Researcher: The target is a MazF family toxin from a toxin-antitoxin system: MDIKLKEIDKDTLEVGDVVGIARKVSYGWGLSFRHQLIIPAKITRITPKRTKFFTDKFGEHDKKEIFYECDGDAGNENYLAKSFKCLSDGIYELSELKRKDRISAISDEDLPEVAEHMKTMMKILEKYKEK

The starting binder is a nanobody, numbered sequentially along its chain: EVQLVESGGGLVQPGGSLRLSCTASGMDVGFFDTGWYRQAPGNQRELAATIKVNGIIIYADSVKGRFTISRDKNTVYLQMNSLKPEDTAVYYCHLGDWFSSDDEYDYWGQGTQVTVSS

Here is the predicted structure of the unmutated complex.
């Protein structure tokens, strides 16, 4: 899927406009995933010289900040970024359960359900195993 | 922050049709998972139809083949054909994302009544 984010011309912005703010999803040391979170935020104030923009999330932005239209492409970018973050966080949490020897504590009631979800996930991932 | 305006509900005879609309102010609805939920008196709110941001469409089994969800830039629609008395409910427009349980991105309309009665 080819995603084409649209940068908003800051000269067109007014207080009350909604903009998309990109945030990287980190994995490993110094690496970012190829898709970014796109977080909608409302412009709350613009300085008279238009050198600073304030939003209801993340506060102050200088004019170097890139604001994106929150359109379907931004939605797809965000969806993929969130999907990767869910996977990455889940792998970390599973590795912590294993490291702390907590896997054996999963109850008889929960164990079959967890196993079925793991089986389904691993079936999808089979094609990404090396070689 | 996102405001939703619903319209199109009303009273209709069995076999009739209605088209619900939900217009979002200030944003493209395509940014979100978009959908319609319904709640009959005494029941829990249930999904009727949704379009995921990636374009996948999901219908509840009870409406499949009779209801069609669609969207344009700022409006999501539910075309309801072959209406039955059991479709009587308040219909709510919903915009959210995949993880919307925490929910800055979990917007609901006020609801529009659909009544199917002879």
């Amino acid at each position: 899927m080819d995603i084409k984010l649209k940068e908003i011309d800051k000269d067109t912005l007014e207080v009350g406009d909604v903009v998309g703010i990109a945030r990287k999803v980190s994995y490993g040391w110094g690496l970012s995933f190829r898709h970014q979170l796109i977080i909608p935020a409302k412009i709350t104030r613009i300085t008279p010289k238009r050198t600073k923009f304030f939003t209801d999330k993340f506060g102050e932005h200088d004019k170097k900040e890139i604001f994106y239209e929150c359109d379907g492409d931004a939605g797809n970018e965000n969806y993929l970024a969130k999907s990767f973050k869910c996977l990455s966080d889940g792998i970390y949490e599973l590795s912590e359960l294993k490291r702390k020897d907590r896997i054996s504590a999963i109850s008889d009631e929960d164990l079959p359900e967890v196993a079925e979800h793991m089986k389904t996930m691993m079936k999808i991932l089979e094609k990404y195993k090396e070689k | 922050e996102v405001q939703l305006v619903e319209s199109g509900g009303g009273l209709v005879q069995p076999g009739g049709s209605l088209r619900l609309s939900c217009t979002a102010s200030g944003m493209d609805v395509g940014f979100f998972d978009t959908g319609w939920y319904r709640q009959a008196p005494g029941n829990q709110r249930e999904l009727a139809a949704t379009i995921k941001v990636n374009g996948i469409i999901i219908y509840a089994d009870s409406v499949k083949g009779r209801f069609t969800i669609s969207r344009d830039k700022n409006t999501v629609y539910l075309q309801m054909n072959s209406l039955k008395p059991e479709d009587t409910a308040v219909y709510y427009c919903h915009l959210g994302d995949w993880f919307s349980s925490d929910d800055e991105y979990d917007y609901w309309g006020q609801g529009t009544q659909v009544t199917v009665s002879s």

Modeller: The structures and binding effects, however plausible, are all computed rather than measured.

Researcher: The first candidate swaps F to I at position 31, in CDR1. The phenylalanine rests against target I38, P40, C70, A74 and G75. Does this favour binding or disfavour it?

Modeller: It is predicted to disfavour it strongly, so the starting design remains our reference. No reliable bound structure emerges. Isoleucine is hydrophobic too, but its short, branched shape probably cannot cover this largely nonpolar patch as a flat ring does.

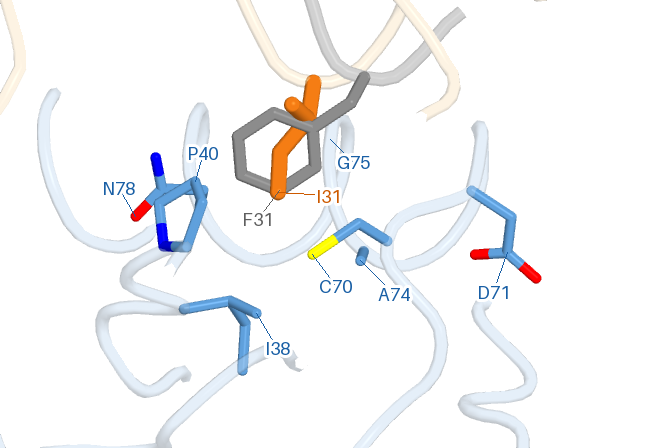
F to I at position 31, old side chain gray and new orange, with target residues including I38, P40 and C70 in blue. Dashes in these pictures mark polar contacts in a single prediction; a bond that most other predictions lack is treated as absent in the text.

Researcher: I need a binder at least as good as the reference. Does F to I at position 99, where the CDR3 ring touches target K82 and C86, clear that bar?

Modeller: Yes, it roughly matches it in the predictions, though it isn't adopted. Isoleucine keeps both contacts and adds target S83, while binder V53 loses target Y79. This stretch of helix apparently doesn't require a ring.

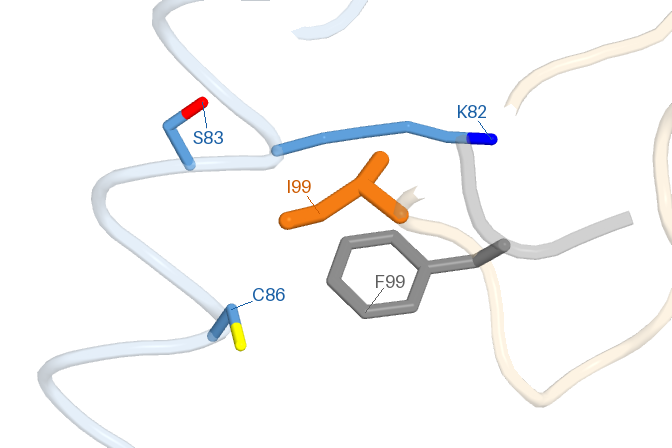
F to I at position 99, with target K82, S83 and C86.

Researcher: Does F to H at position 31, on the patch around target P40, enhance binding?

Modeller: No, predicted binding falls sharply, and the binder can't be placed with confidence. Histidine offers a ring, but one probably too small and polar for this surface.

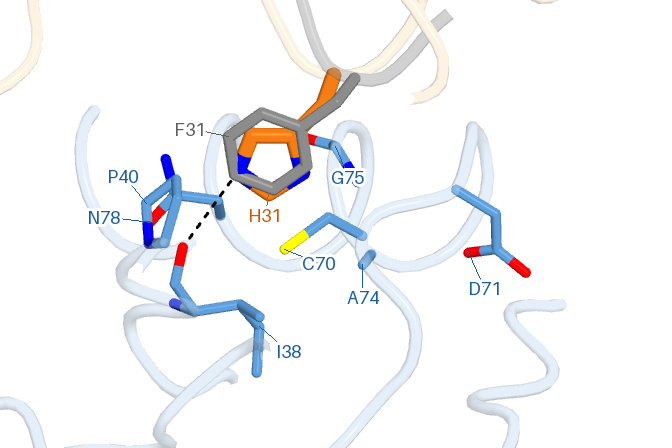
F to H at position 31, with target I38, P40 and C70.

Researcher: Binder D28 lies against target D71. Is D to L at position 28 an upgrade or a downgrade?

Modeller: A predicted downgrade. Leucine touches target E69, C70 and D71, but wider contact need not help: a greasy side chain may shield those acids from water without offering hydrogen bonds.

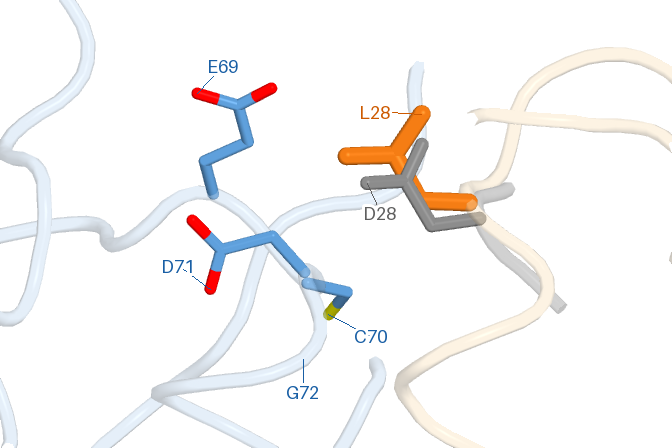
D to L at position 28, with target E69, C70 and D71.

Researcher: What is the impact of F to L at position 31, replacing the ring against target I38 and P40?

Modeller: Computed binding strength decreases greatly, again without a trustworthy pose. Leucine branches differently from isoleucine yet fares similarly, suggesting that hydrophobicity alone is insufficient.

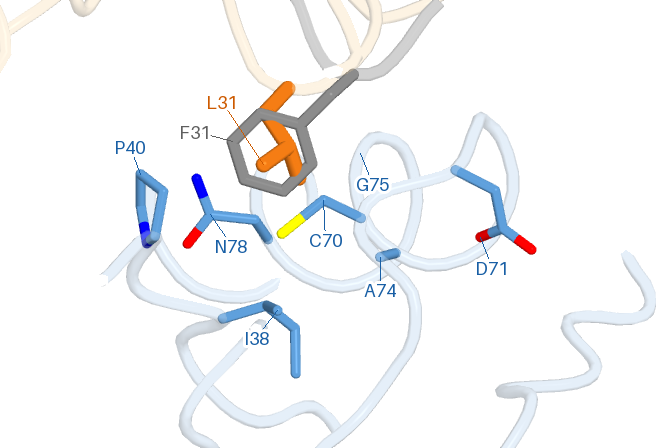
F to L at position 31, with target I38, P40 and C70.

Researcher: Take G to K at position 26, T to S at position 34 and Y to F at position 105 together. G26 grazes target V18, binder T34 has no lasting contact, and Y105 sits on target P40. Do they reduce binding?

Modeller: No, they increase predicted binding, and this becomes the reference. The lysine brushes target G16, D17 and V18, the serine stays off the interface, and the phenylalanine keeps P40. Binder D97 also presses against target K82. A positive charge near D17 could help, as could a less polar ring on proline, but no swap can be credited individually.

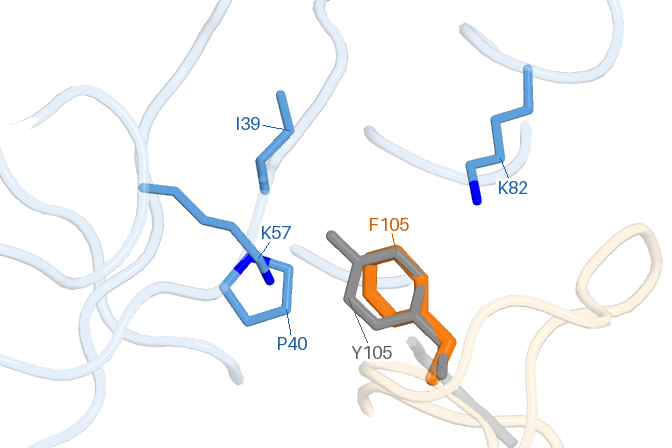
Y to F at position 105, with target P40, K57 and K82.

Researcher: Binder E104 touches target K57. Does E to Y at position 104 favour binding or disfavour it?

Modeller: Neither, it seems from the predictions, and the reference stands. Tyrosine only skims K57, so the glutamate's contact there is probably dispensable.

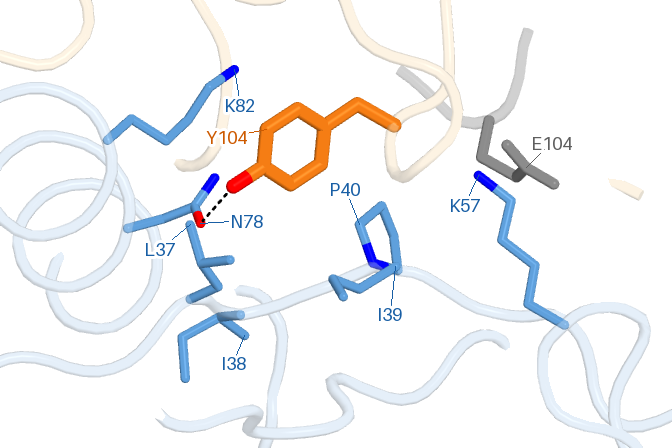
E to Y at position 104, the old binder overlaid on the new pose, with target P40, K57 and K82.

Researcher: With D to N at position 28, against target D71, is the candidate at least as good as the reference?

Modeller: Yes, modelled binding is about level, though the swap isn't kept. Asparagine still touches D71, and binder E1 gains a salt bridge to target K42. A small polar side chain seems to serve, charged or not.

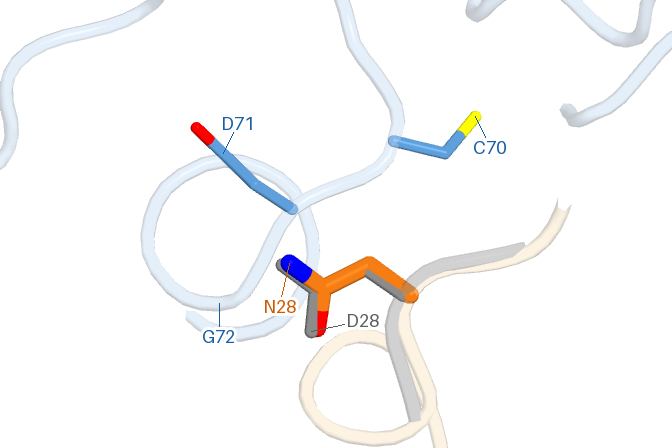
D to N at position 28, with target C70, D71 and G72.

Researcher: Next come D to W at position 28, K to W at position 52 and W to L at position 98. D28 touches target D71, binder K52 has no stable partner, and W98 lies on target Y79 and S83. Does the combination enhance binding?

Modeller: No, it reduces predicted binding. Binder W28 hydrogen-bonds to target E69 and keeps D71, and binder W52 grazes Y79, but the leucine makes no lasting contact. Losing that hold on the helix may outweigh the gains, though the effects can't be separated.

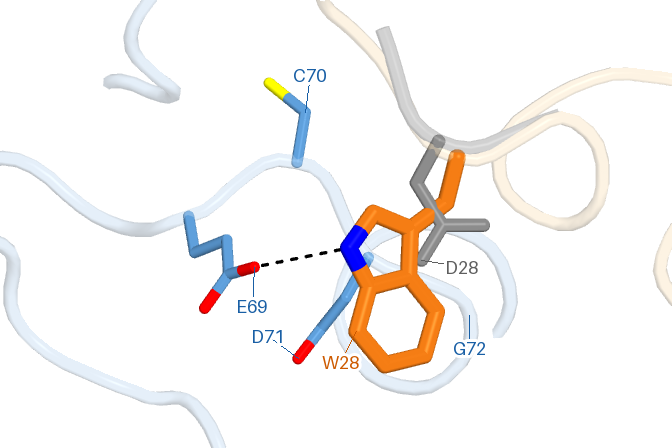
D to W at position 28, with target E69, C70 and D71.

Researcher: Is W to Y at position 98 alone, at that contact with target Y79 and S83, an upgrade or a downgrade?

Modeller: A predicted upgrade, and the new reference. Tyrosine hydrogen-bonds to the backbone of target G75 and nestles against N78, Y79 and K82, although binder F99 loses target C86. It probably preserves aromatic packing while its hydroxyl adds a polar anchor.

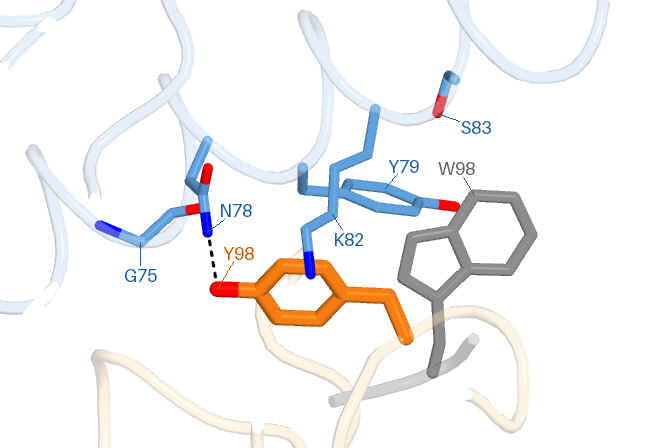
W to Y at position 98, with target G75, N78, Y79 and K82.

Researcher: Now combine F to W at position 31, F to V at position 99 and E to R at position 104. In the reference, F31 covers its usual patch plus target N78, F99 touches target Y79, K82 and S83, and E104 forms a salt bridge with target K82. What happens to binding strength?

Modeller: It is predicted to drop steeply, with no dependable pose to explain why. Tryptophan may be too bulky at position 31, and arginine may repel K82, but neither is tested alone.

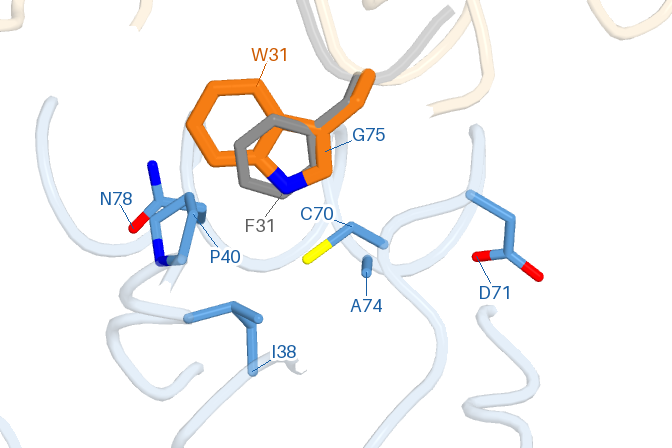
F to W at position 31, with target I38, P40 and C70.

Researcher: Consider V to Y at position 53, Y to S at position 98 and F to R at position 105. The CDR2 valine touches target G75, N76 and Y79, binder Y98 anchors on the same helix, and F105 covers target P40. Does this reduce binding?

Modeller: Yes, modelled binding weakens. Binder Y53 reaches target M1 and Y79, and binder N54 trades Y79 for target M1 and N76. The serine scarcely reaches Y79, and the arginine lands near target K57. The lost anchor and neighbouring positive charges are both plausible causes.

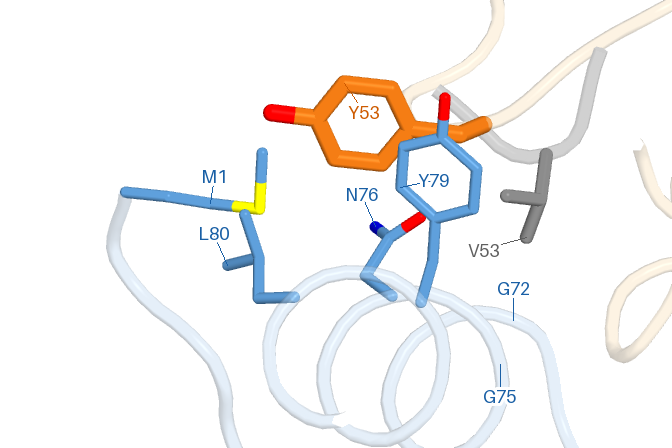
V to Y at position 53, with target M1, G75, N76 and Y79.

Researcher: Does F to A at position 31, removing the ring from the patch around target P40, favour binding or disfavour it?

Modeller: It disfavours it heavily in the predictions. Alanine touches only target D71. Binder F32 picks up P40, while binder V53 and N54 lose target Y79, and binder Y98 loses packing against target N78. F31 may therefore help seat the other loops too.

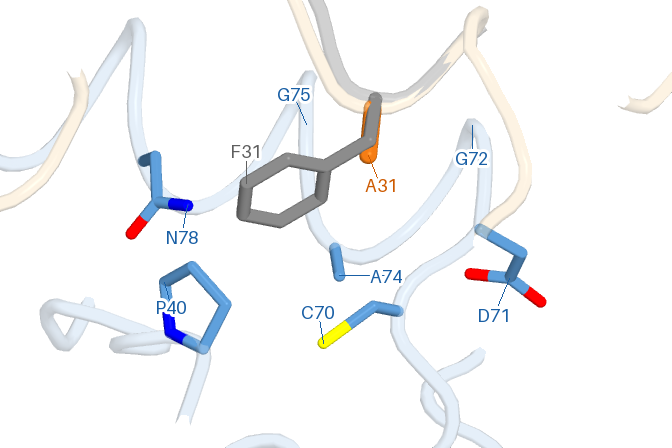
F to A at position 31, with target P40, C70 and D71.

Researcher: Take V to N at position 53, N to L at position 54 and D to W at position 97. V53 touches target G75, N76 and Y79, N54 touches target Y79, and D97 makes a salt bridge with target K82. Does this candidate at least equal the reference?

Modeller: Yes, it is expected to bind about as well, but isn't carried forward. The asparagine keeps G75 and Y79, and the leucine spreads over target M1, N76, Y79 and L80, with a backbone hydrogen bond to N76. The tryptophan meets target P40, but the salt bridge goes, along with binder Y98's packing on target N78, Y79 and K82. Gains and losses may cancel.

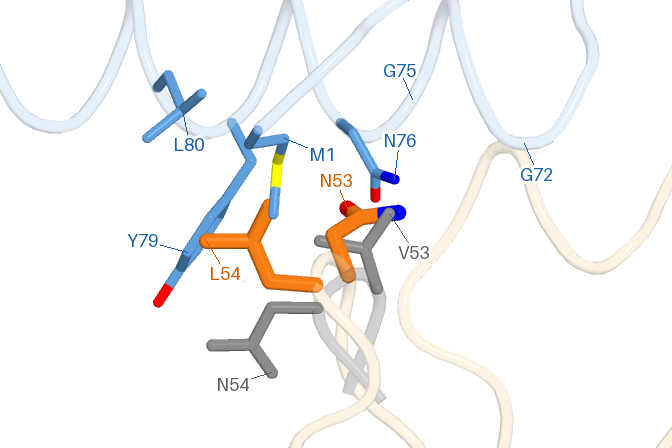
N to L at position 54 and V to N at position 53, with target M1, N76, Y79 and L80.

Researcher: Binder D33 makes no persistent target contact. Does D to N at position 33 enhance binding?

Modeller: Yes, it enhances predicted binding and becomes the reference. Asparagine has no steady contact either, so direct interactions don't explain it. Elsewhere, binder K26 settles on target V18, and binder D28 forms a backbone-to-backbone hydrogen bond with target C70. Removing the charge may help CDR1 sit closer.

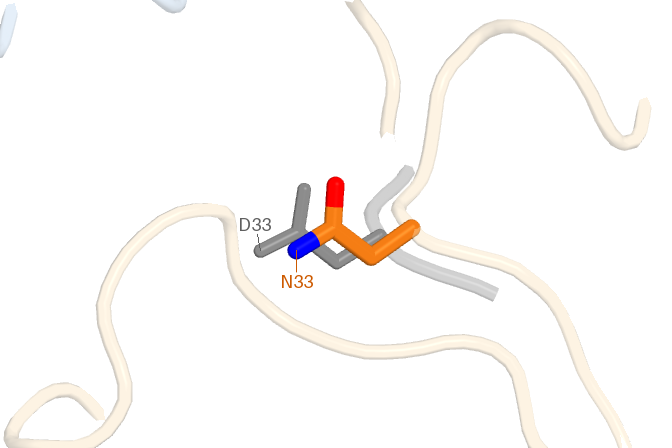
D to N at position 33, with no target residue near enough to show.

Researcher: Binder Y98 now hydrogen-bonds to target N78 and the G75 backbone, and also touches target Y79 and K82. Is Y to R at position 98 an upgrade or a downgrade?

Modeller: A large predicted downgrade, so tyrosine stays. Arginine holds no stable contact, and binder V53 loses target N76. Added packing of binder D97 on K82 and F99 on target C86 apparently can't compensate. A flexible cation near K82 is probably a poor replacement for the anchored ring.

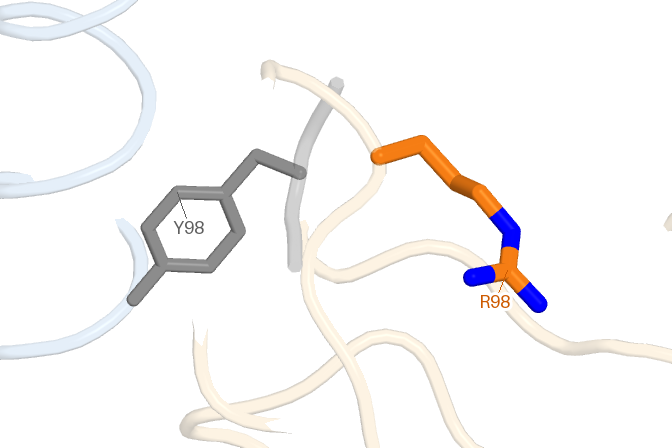
Y to R at position 98, the old binder overlaid on the new pose, with no target residue near enough to show.

Researcher: Which design is best overall?

Modeller: The one carrying K26, N33, S34, Y98 and F105, predicted to bind far better than the start, with a confidently modelled interface: EVQLVESGGGLVQPGGSLRLSCTASKMDVGFFNSGWYRQAPGNQRELAATIKVNGIIIYADSVKGRFTISRDKNTVYLQMNSLKPEDTAVYYCHLGDYFSSDDEFDYWGQGTQVTVSS

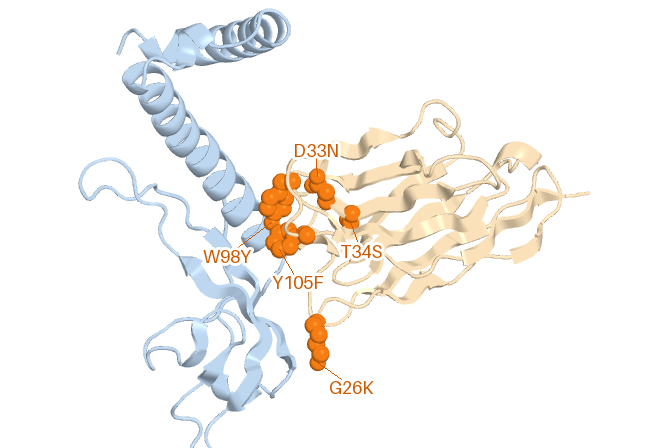
The final complex, target pale blue and binder pale orange, with side chains changed from the start as orange spheres.

Researcher: What does this target want from a binder?

Modeller: The predictions favour two aromatic anchors: phenylalanine at 31, beside binder M27 on the patch around target P40 and C70, and tyrosine at 98, packing along the helix and hydrogen-bonding to target G75 and N78. They also prefer neutral asparagine to aspartate at 33. Binder K26 pairs with target D17 and binder F105 covers P40, though their benefit is seen only jointly with binder S34. Acids at 97 and 104 meet target K82, while positions 53, 54, 99 and 104 appear to allow some variation.

They favour keeping 28 small and polar, and argue against replacing F31, putting a non-aromatic residue at 98 or, more tentatively, placing positive charges near target K57 and K82.